The target was a bacterial TatD related DNase.

Target sequence: MPIVLHAVYEAADIVCDLLEKYKVSRAHFHWFKGSDETMKRMMRNGYYISITPDVLHKEKIRKIVSYYPLEYMMVETDGPWEFQEDVITHPRMIREVLKEISSIKNISIDKVAKTIYENTSQFYLKG

Starting nanobody (VHH), numbered sequentially along the chain: EVQLVESGGGVVQPGGSLRLSCVASRIPFSKYAMAWYRQTPGNQRDWLATIISNGDTLYADSVKGRFTVSRDNAKNTVYLQMNSLRPEDTALYYCRDQNLGYWGQGTLVTVSS

Computed backbone of the complex, before any changes:
Amino acid sequence: MPIVLHAVYEAADIVCDLLEKYKVSRAHFHWFKGSDETMKRMMRNGYYISITPDVLHKEKIRKIVSYYPLEYMMVETDGPWEFQEDVITHPRMIREVLKEISSIKNISIDKVAKTIYENTSQFYLKG
Amino acid sequence: EVQLVESGGGVVQPGGSLRLSCVASRIPFSKYAMAWYRQTPGNQRDWLATIISNGDTLYADSVKGRFTVSRDNAKNTVYLQMNSLRPEDTALYYCRDQNLGYWGQGTLVTVSS
């Protein structure tokens, strides 16, 4: 059963402890702003993260995008909305986030968008 | 089509060293993050190390201090220098591009007494 989480900083490590203890393999972390150590842990476990508009101006978020596999990324705005709803409601902001991911990853914006859409489908529709 | 080809695997004694290579083709290699993973039978592939385009690196705790990832952009090659090898390092080692997500076919490392 997939789990969707709002866990930042030290709370993210506590959540990882619980996910590992109960052998939960499918988790999606909204609003991830944790340490390099927490990012490494999440990468080993194959967890999904959301990239928010913070990528446009926060070096910590840009660093995460540089290291994290694109296949485990999703995109969202600052609200609680799901990706497809965010595309309808906040299309310019979502496009700016995708454009920045495209620049950091050196992958066309169309391919980034397609991959992130497929990631969302893989996570929510498979489970 | 993108290809990643690993080499340098083999049999080595505990405490020994090996250097793995991964040659990439048909990607903008100098702009991509490259990573090494390993897999033992019955387990998921474990992330080991990543090197991003500017040369900065990140390591899993299990290999930090023993393994070094590096890159040669002129040769489209990423390396994994493995020192102080232990029997638990026995695995199939893969390179991966972290941007498009292609995998190599893997190279086997066996650490045996």

All structures and outcomes were computed rather than measured, with each change in binding reflecting how a structure prediction model scored that variant's interface.

In round 1, K31D+L58G was predicted to diminish binding, and the starting nanobody remained the incumbent. Its K31, in CDR1, had rested against target N106, and its L58, in CDR2, against target K40 and Y67. The variant could not be placed reliably on the target. Glycine offers no side chain to cover a lysine stem or a tyrosine ring, but this possible cost could not be separated from the charge reversal at position 31.

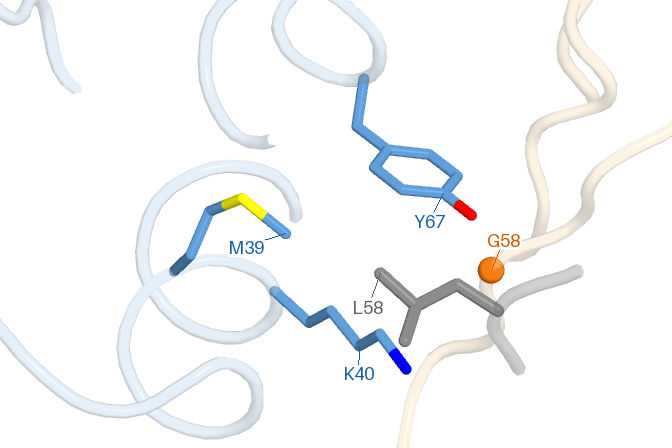
L58G beside target M39, K40 and Y67, with the old side chain in gray, the new one in orange and target residues in blue. Only one of the repeated predictions is pictured each time, with dashes for its possible hydrogen bonds; the discussion ignores those that don't recur across predictions.

Round 2 introduced I52S+L100F, and the modelled interaction became weaker. Binder I52, in CDR2, had lain against target S66 and Y67, while L100, in CDR3, had met target I107 and K111. No dependable arrangement emerged for the variant. Serine may have supplied too little nonpolar surface at the first site, or phenylalanine too much bulk at the second.

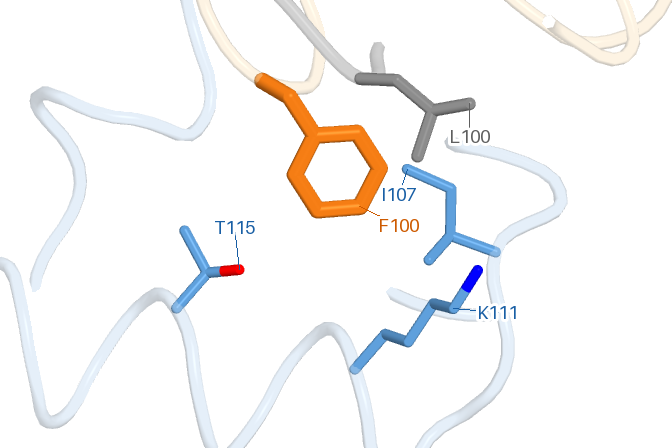
L100F with target I107, K111 and T115.

The I52F+D56F variant of round 3 was inferior by the score. It put aromatic rings at two CDR2 positions near target Y67, which binder I52 had contacted and D56 had only grazed. Crowding around the tyrosine was plausible, although the variant's placement was too uncertain to show it.

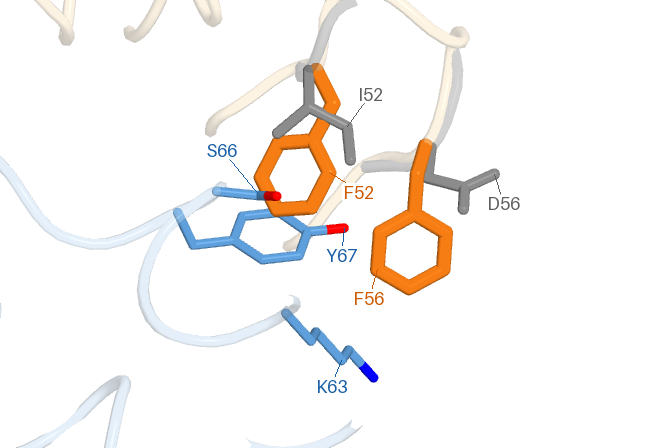
I52F+D56F laid onto the incumbent's pose, near target K63, S66 and Y67.

In round 4, Y59R+N99D was predicted to boost binding, and the variant became the incumbent. Binder N99, in CDR3, had contacted target K105 and I107 and hydrogen-bonded to the K105 backbone. D99 instead formed a salt bridge with K105, lay against both that lysine and target L70, and hydrogen-bonded to the L70 backbone. In CDR2, the backbone hydrogen bond from Y59 to target K40 gave way to a glancing contact between R59 and target R44.

The whole nanobody also shifted. Its D56 gained a salt bridge with target K40 and its N54 reached target Y67, while Y32 lost its packing against target N106 and framework W47 drew away from target K40 and M43. Pairing carboxylates with lysines offered a reasonable explanation for the gain, though neither substitution was introduced alone.

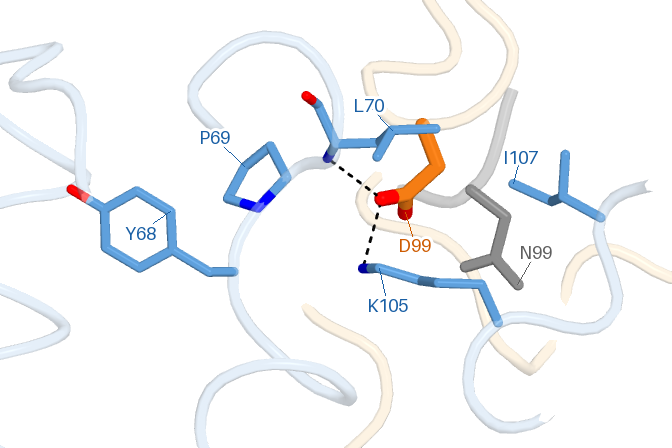
N99D among target Y68, P69, L70, K105 and I107.

With D56V+D99F in round 5, the nanobody was expected to be a weaker binder. The two aspartates had formed salt bridges with target K40 and K105, respectively, which nonpolar side chains cannot do. Losing either or both pairings may explain why the model found no convincing complex.

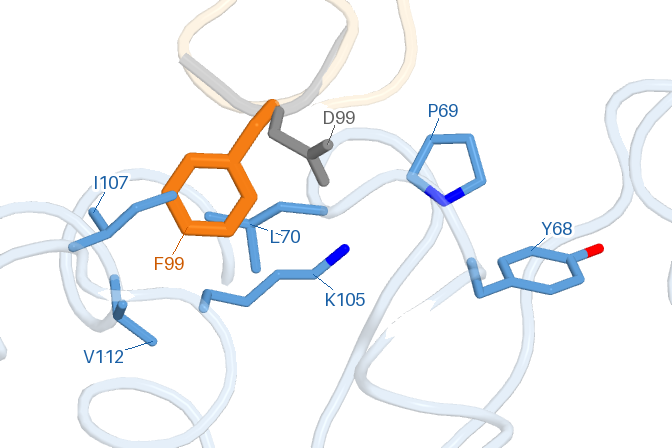
D99F laid onto the incumbent's pose, with target Y68, P69, L70, K105, I107 and V112.

Round 6 tested N54H, which was far inferior by the score. This CDR2 asparagine had leaned on target Y67, and with histidine in its place the binding geometry became uncertain. The larger, rigid ring may have fitted poorly where a small amide had been accommodated.

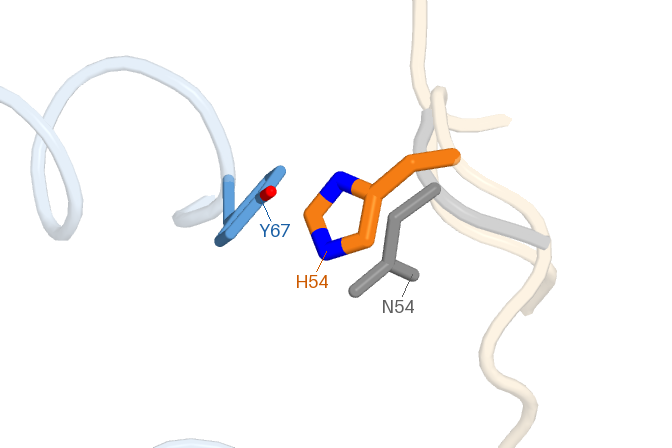
N54H laid onto the incumbent's pose, next to target Y67.

In round 7, L58V+L100F made the modelled interaction much weaker. Binder L58 had contacted target K40 and M43, while L100 had lain against target I107 and hydrogen-bonded through its backbone to target K111. Both substitutions kept nonpolar character but altered shape. Without a trustworthy structure, this round alone could not distinguish their effects.

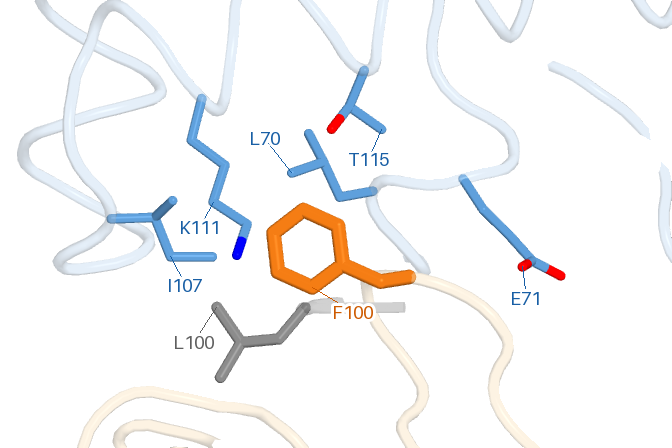
L100F with target L70, E71, I107, K111 and T115.

In round 8, L58V alone made the modelled interaction much stronger, and it was carried forward. Where leucine had touched target K40 and M43, valine touched K40 and R44. The shorter, branched side chain may have sat more comfortably against the aliphatic stems of these helical residues, although so modest a change in contacts did not fully explain the size of the gain. The comparison also implicated L100F in the preceding loss, since it was the only difference between the two variants.

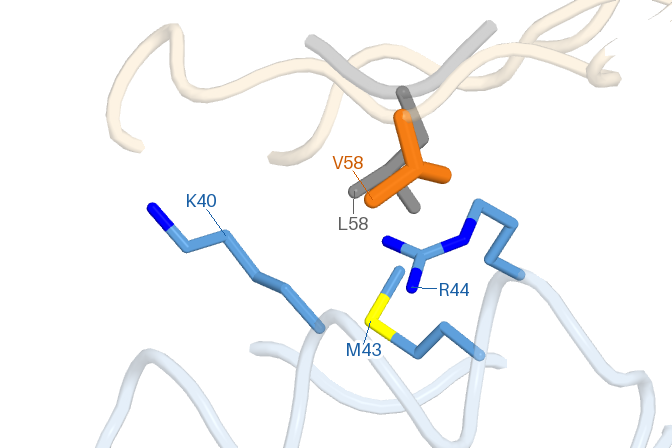
L58V beside target K40, M43 and R44.

A33G+R59T, in round 9, was predicted to diminish binding sharply. Binder A33, in CDR1, had rested on target P69, whereas glycine made no consistent contact; T59, like R59, only brushed target R44. Binder Y32 gained a hydrogen bond to the target K105 backbone, but Q98, in CDR3, lost its packing and hydrogen bonds with target E71. The alanine methyl may have helped seat the nanobody on this target loop, though a contribution from R59T could not be excluded.

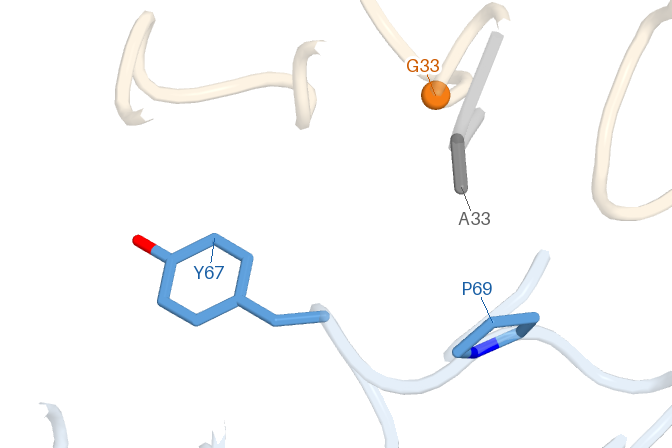
A33G near target Y67 and P69.

The Y32N variant of round 10 was expected to be a much weaker binder. The CDR1 tyrosine had hydrogen-bonded to the backbone of target N106 and lain against target I107. Asparagine made only marginal contact with target K105 and I107, suggesting that a polar group without the reach and surface of a ring was insufficient here.

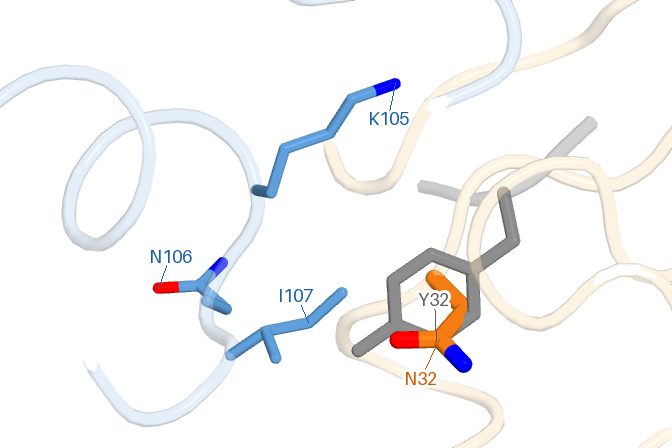
Y32N with target K105, N106 and I107.

Round 11 brought D99G, and the result was far inferior by the score. Glycine removed the side chain that had paired with target K105 and hydrogen-bonded to the target L70 backbone, and the model no longer settled on a reliable complex. This single substitution supported an important role for the aspartate, although added flexibility in CDR3 may also have mattered.

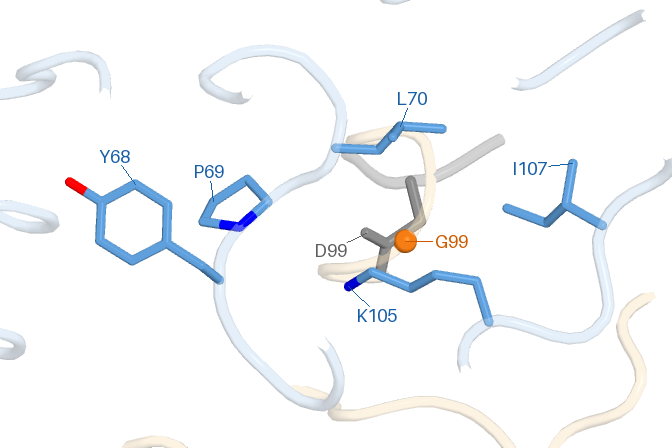
D99G among target Y68, P69, L70, K105 and I107.

With S53D+Y102F in round 12, the modelled interaction weakened greatly. Binder S53, in CDR2, had only skimmed target S66 and Y67, as Y102, in CDR3, had skimmed target K111. These faint contacts did not explain the loss, and the variant's position was unresolved. A new charge with no obvious partner at position 53 was one possible cause.

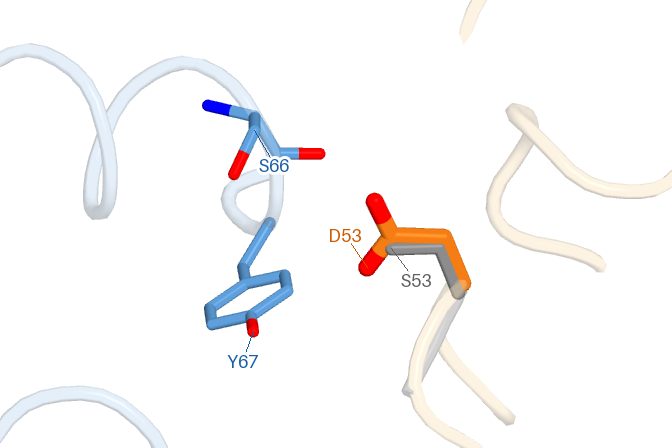
S53D laid onto the incumbent's pose, near target S66 and Y67.

The K31L+Y32H variant of round 13 was superior by the score and became the incumbent. Binder K31 had rested against target N106, whereas L31 made only light contacts with target S66, I104, K105 and N106. H32 kept a ring against target I107 and hydrogen-bonded to the backbone of target K105 in place of N106. Histidine thus appeared to offer both the flat surface and the polar group that this site favored, although its effect was not isolated.

Elsewhere, binder P28 came against target N106 and T50 against target M43. Binder N54 lost its contact with target Y67, and D56 gave up its salt bridge with target K40 and approached the like charge of target D36. That salt bridge was apparently not essential.

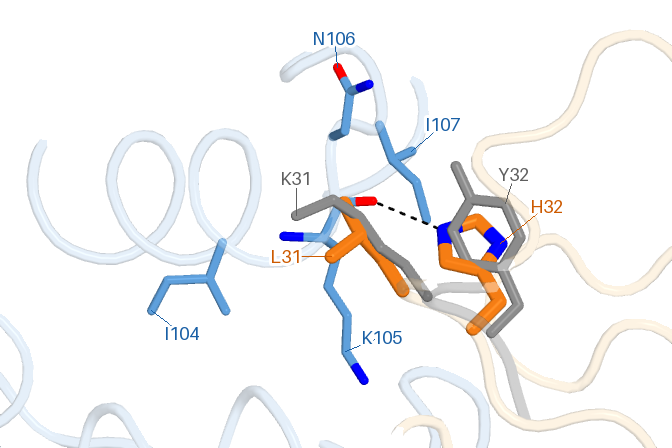
K31L+Y32H beside target I104, K105, N106 and I107.

In round 14, D56E+L100T was predicted to diminish binding greatly. Binder D56 had lain against target Y67 and hydrogen-bonded to it, while L100 had contacted target I107 and K111. The new contacts could not be assigned with confidence. A longer acid might have disturbed the Y67 bond without relieving repulsion from target D36, and threonine would have offered less nonpolar surface than leucine.

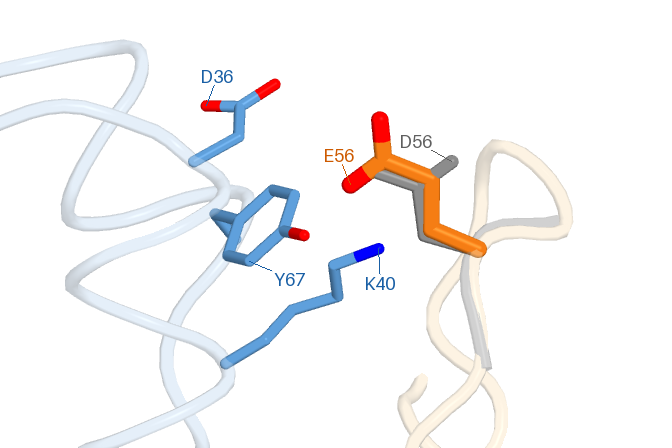
D56E laid onto the incumbent's pose, with target D36, K40 and Y67.

Round 15 combined T50S+D56Y, giving what was expected to be a weaker binder. Serine retained little of the contact between binder T50, in CDR2, and target M43. Y56 hydrogen-bonded to target D36 and lay against D36 and K40, replacing the aspartate's interactions with target Y67. Binder S53 gained a hydrogen bond to the target S66 backbone, while N54 and V58 reached target Y67 and M43, respectively. These additions and the removal of a like-charge pairing seemingly did not compensate for what was lost at one or both substituted positions.

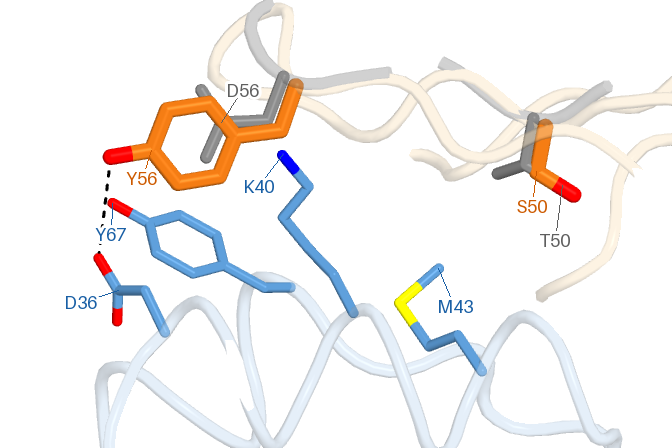
T50S+D56Y among target D36, K40, M43 and Y67.

S53A+D56G, in round 16, was far inferior by the score. It removed the hydroxyl of binder S53, at the fringe of target S66, and the side chain through which D56 had engaged target Y67. The predicted complex was unreliable, but loss of the Y67 hydrogen bond or a looser CDR2 could have contributed.

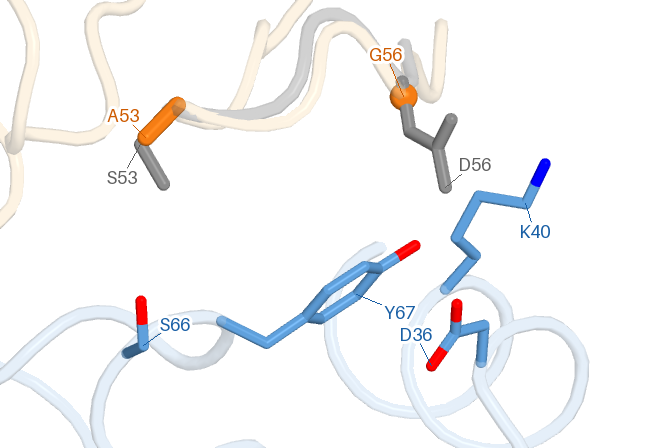
S53A+D56G laid onto the incumbent's pose, near target D36, K40, S66 and Y67.

The modelled interaction became much weaker with S53V+D56Y in round 17. The binder side chains facing target S66 and Y67 were again replaced, and no clear binding mode emerged. Because Y56 had allowed a defined complex alongside T50S, suspicion fell on valine at position 53, although neither substitution was tested alone.

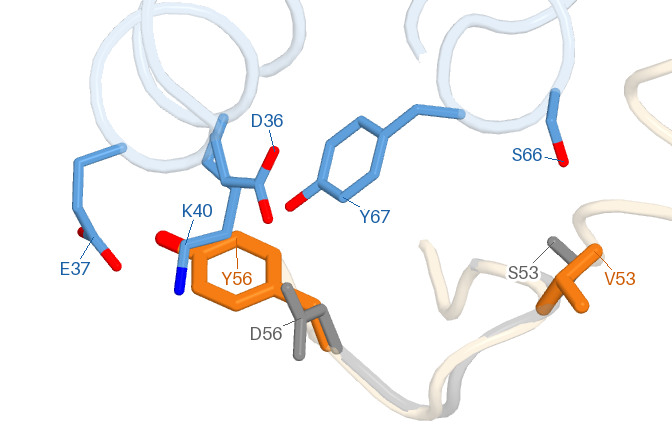
S53V+D56Y laid onto the incumbent's pose, with target D36, E37, K40, S66 and Y67.

In round 18, P28S+Y102K left predicted binding essentially unchanged, and the incumbent was retained. In CDR1, the packing of P28 against target N106 was exchanged for a hydrogen bond from serine to the same residue. Binder K102 made no persistent contact where tyrosine had grazed target K111, and L100 lost its packing against that lysine. These peripheral positions appeared tolerant, unless opposing effects had cancelled.

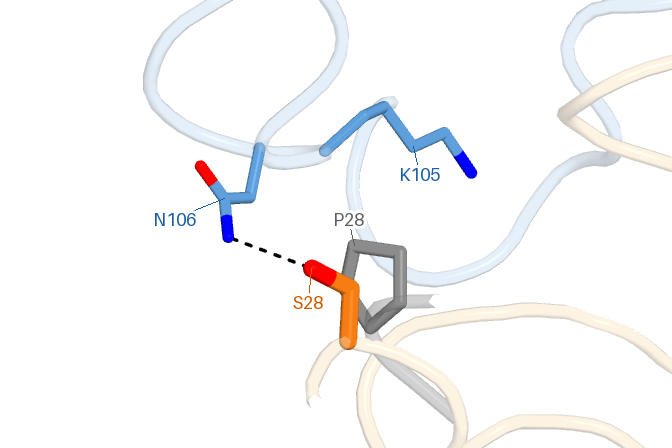
P28S next to target K105 and N106.

L31N, in round 19, was about equal by the score and was not adopted. Like leucine, asparagine made only slight contact with target I104, K105 and N106, while binder T50 lost its packing against target M43. The gain in round 13 therefore probably owed little to leucine itself, and more to H32 or to the removal of K31.

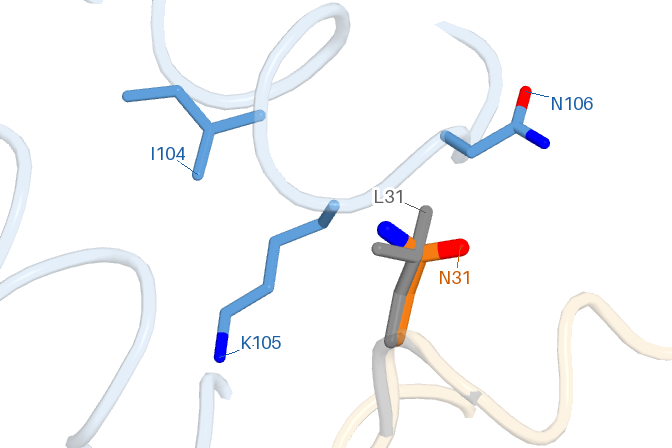
L31N beside target I104, K105 and N106.

The best design overall was the incumbent from round 13, which carried K31L+Y32H+L58V+Y59R+N99D. Its interface was modelled with confidence, and it was expected to be a much stronger binder than the starting nanobody.

Final sequence: EVQLVESGGGVVQPGGSLRLSCVASRIPFSLHAMAWYRQTPGNQRDWLATIISNGDTVRADSVKGRFTVSRDNAKNTVYLQMNSLRPEDTALYYCRDQDLGYWGQGTLVTVSS

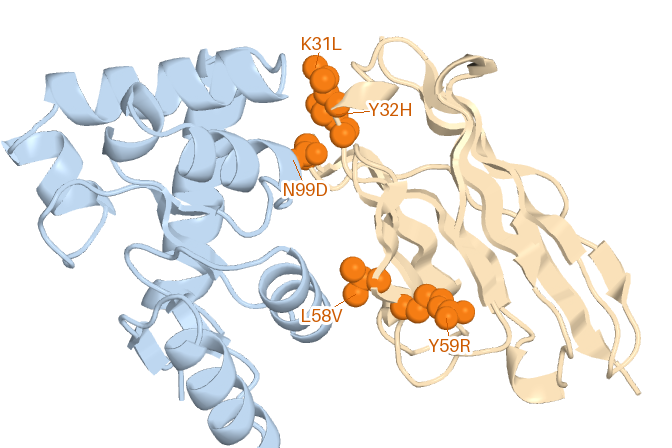
The whole final complex, with the target in pale blue, the binder in pale orange and the side chains that differ from the start as orange spheres.

Taken together, the predictions favored a CDR3 that matched both the charges and the exposed backbone of the target. An aspartate at binder position 99 paired with target K105 and bonded to the L70 backbone, while binder R96 and Q98, which were never varied, held target E71 through a salt bridge and hydrogen bonds. Target I107 was best served by leucine at binder position 100 and a hydrogen-bonding ring, histidine or tyrosine, at position 32. Against the target helix bearing K40, M43 and R44, the clearest preference was for compact valine at binder position 58, with W47 and T50 alongside. Binder I52 and D56 engaged target Y67, and alanine at position 33 appeared worth keeping near target P69.

The predictions disfavored phenylalanine at binder position 100, asparagine at 32, histidine at 54 and loss of the aspartate at 99. Every variant altered at 52, 53 or 56 also fared worse, although always with a second substitution present. Positions 28, 31 and 102 seemed to offer the most freedom, whereas added bulk near target Y67 and glycine in place of a contacting side chain were consistently associated with weaker predicted binding.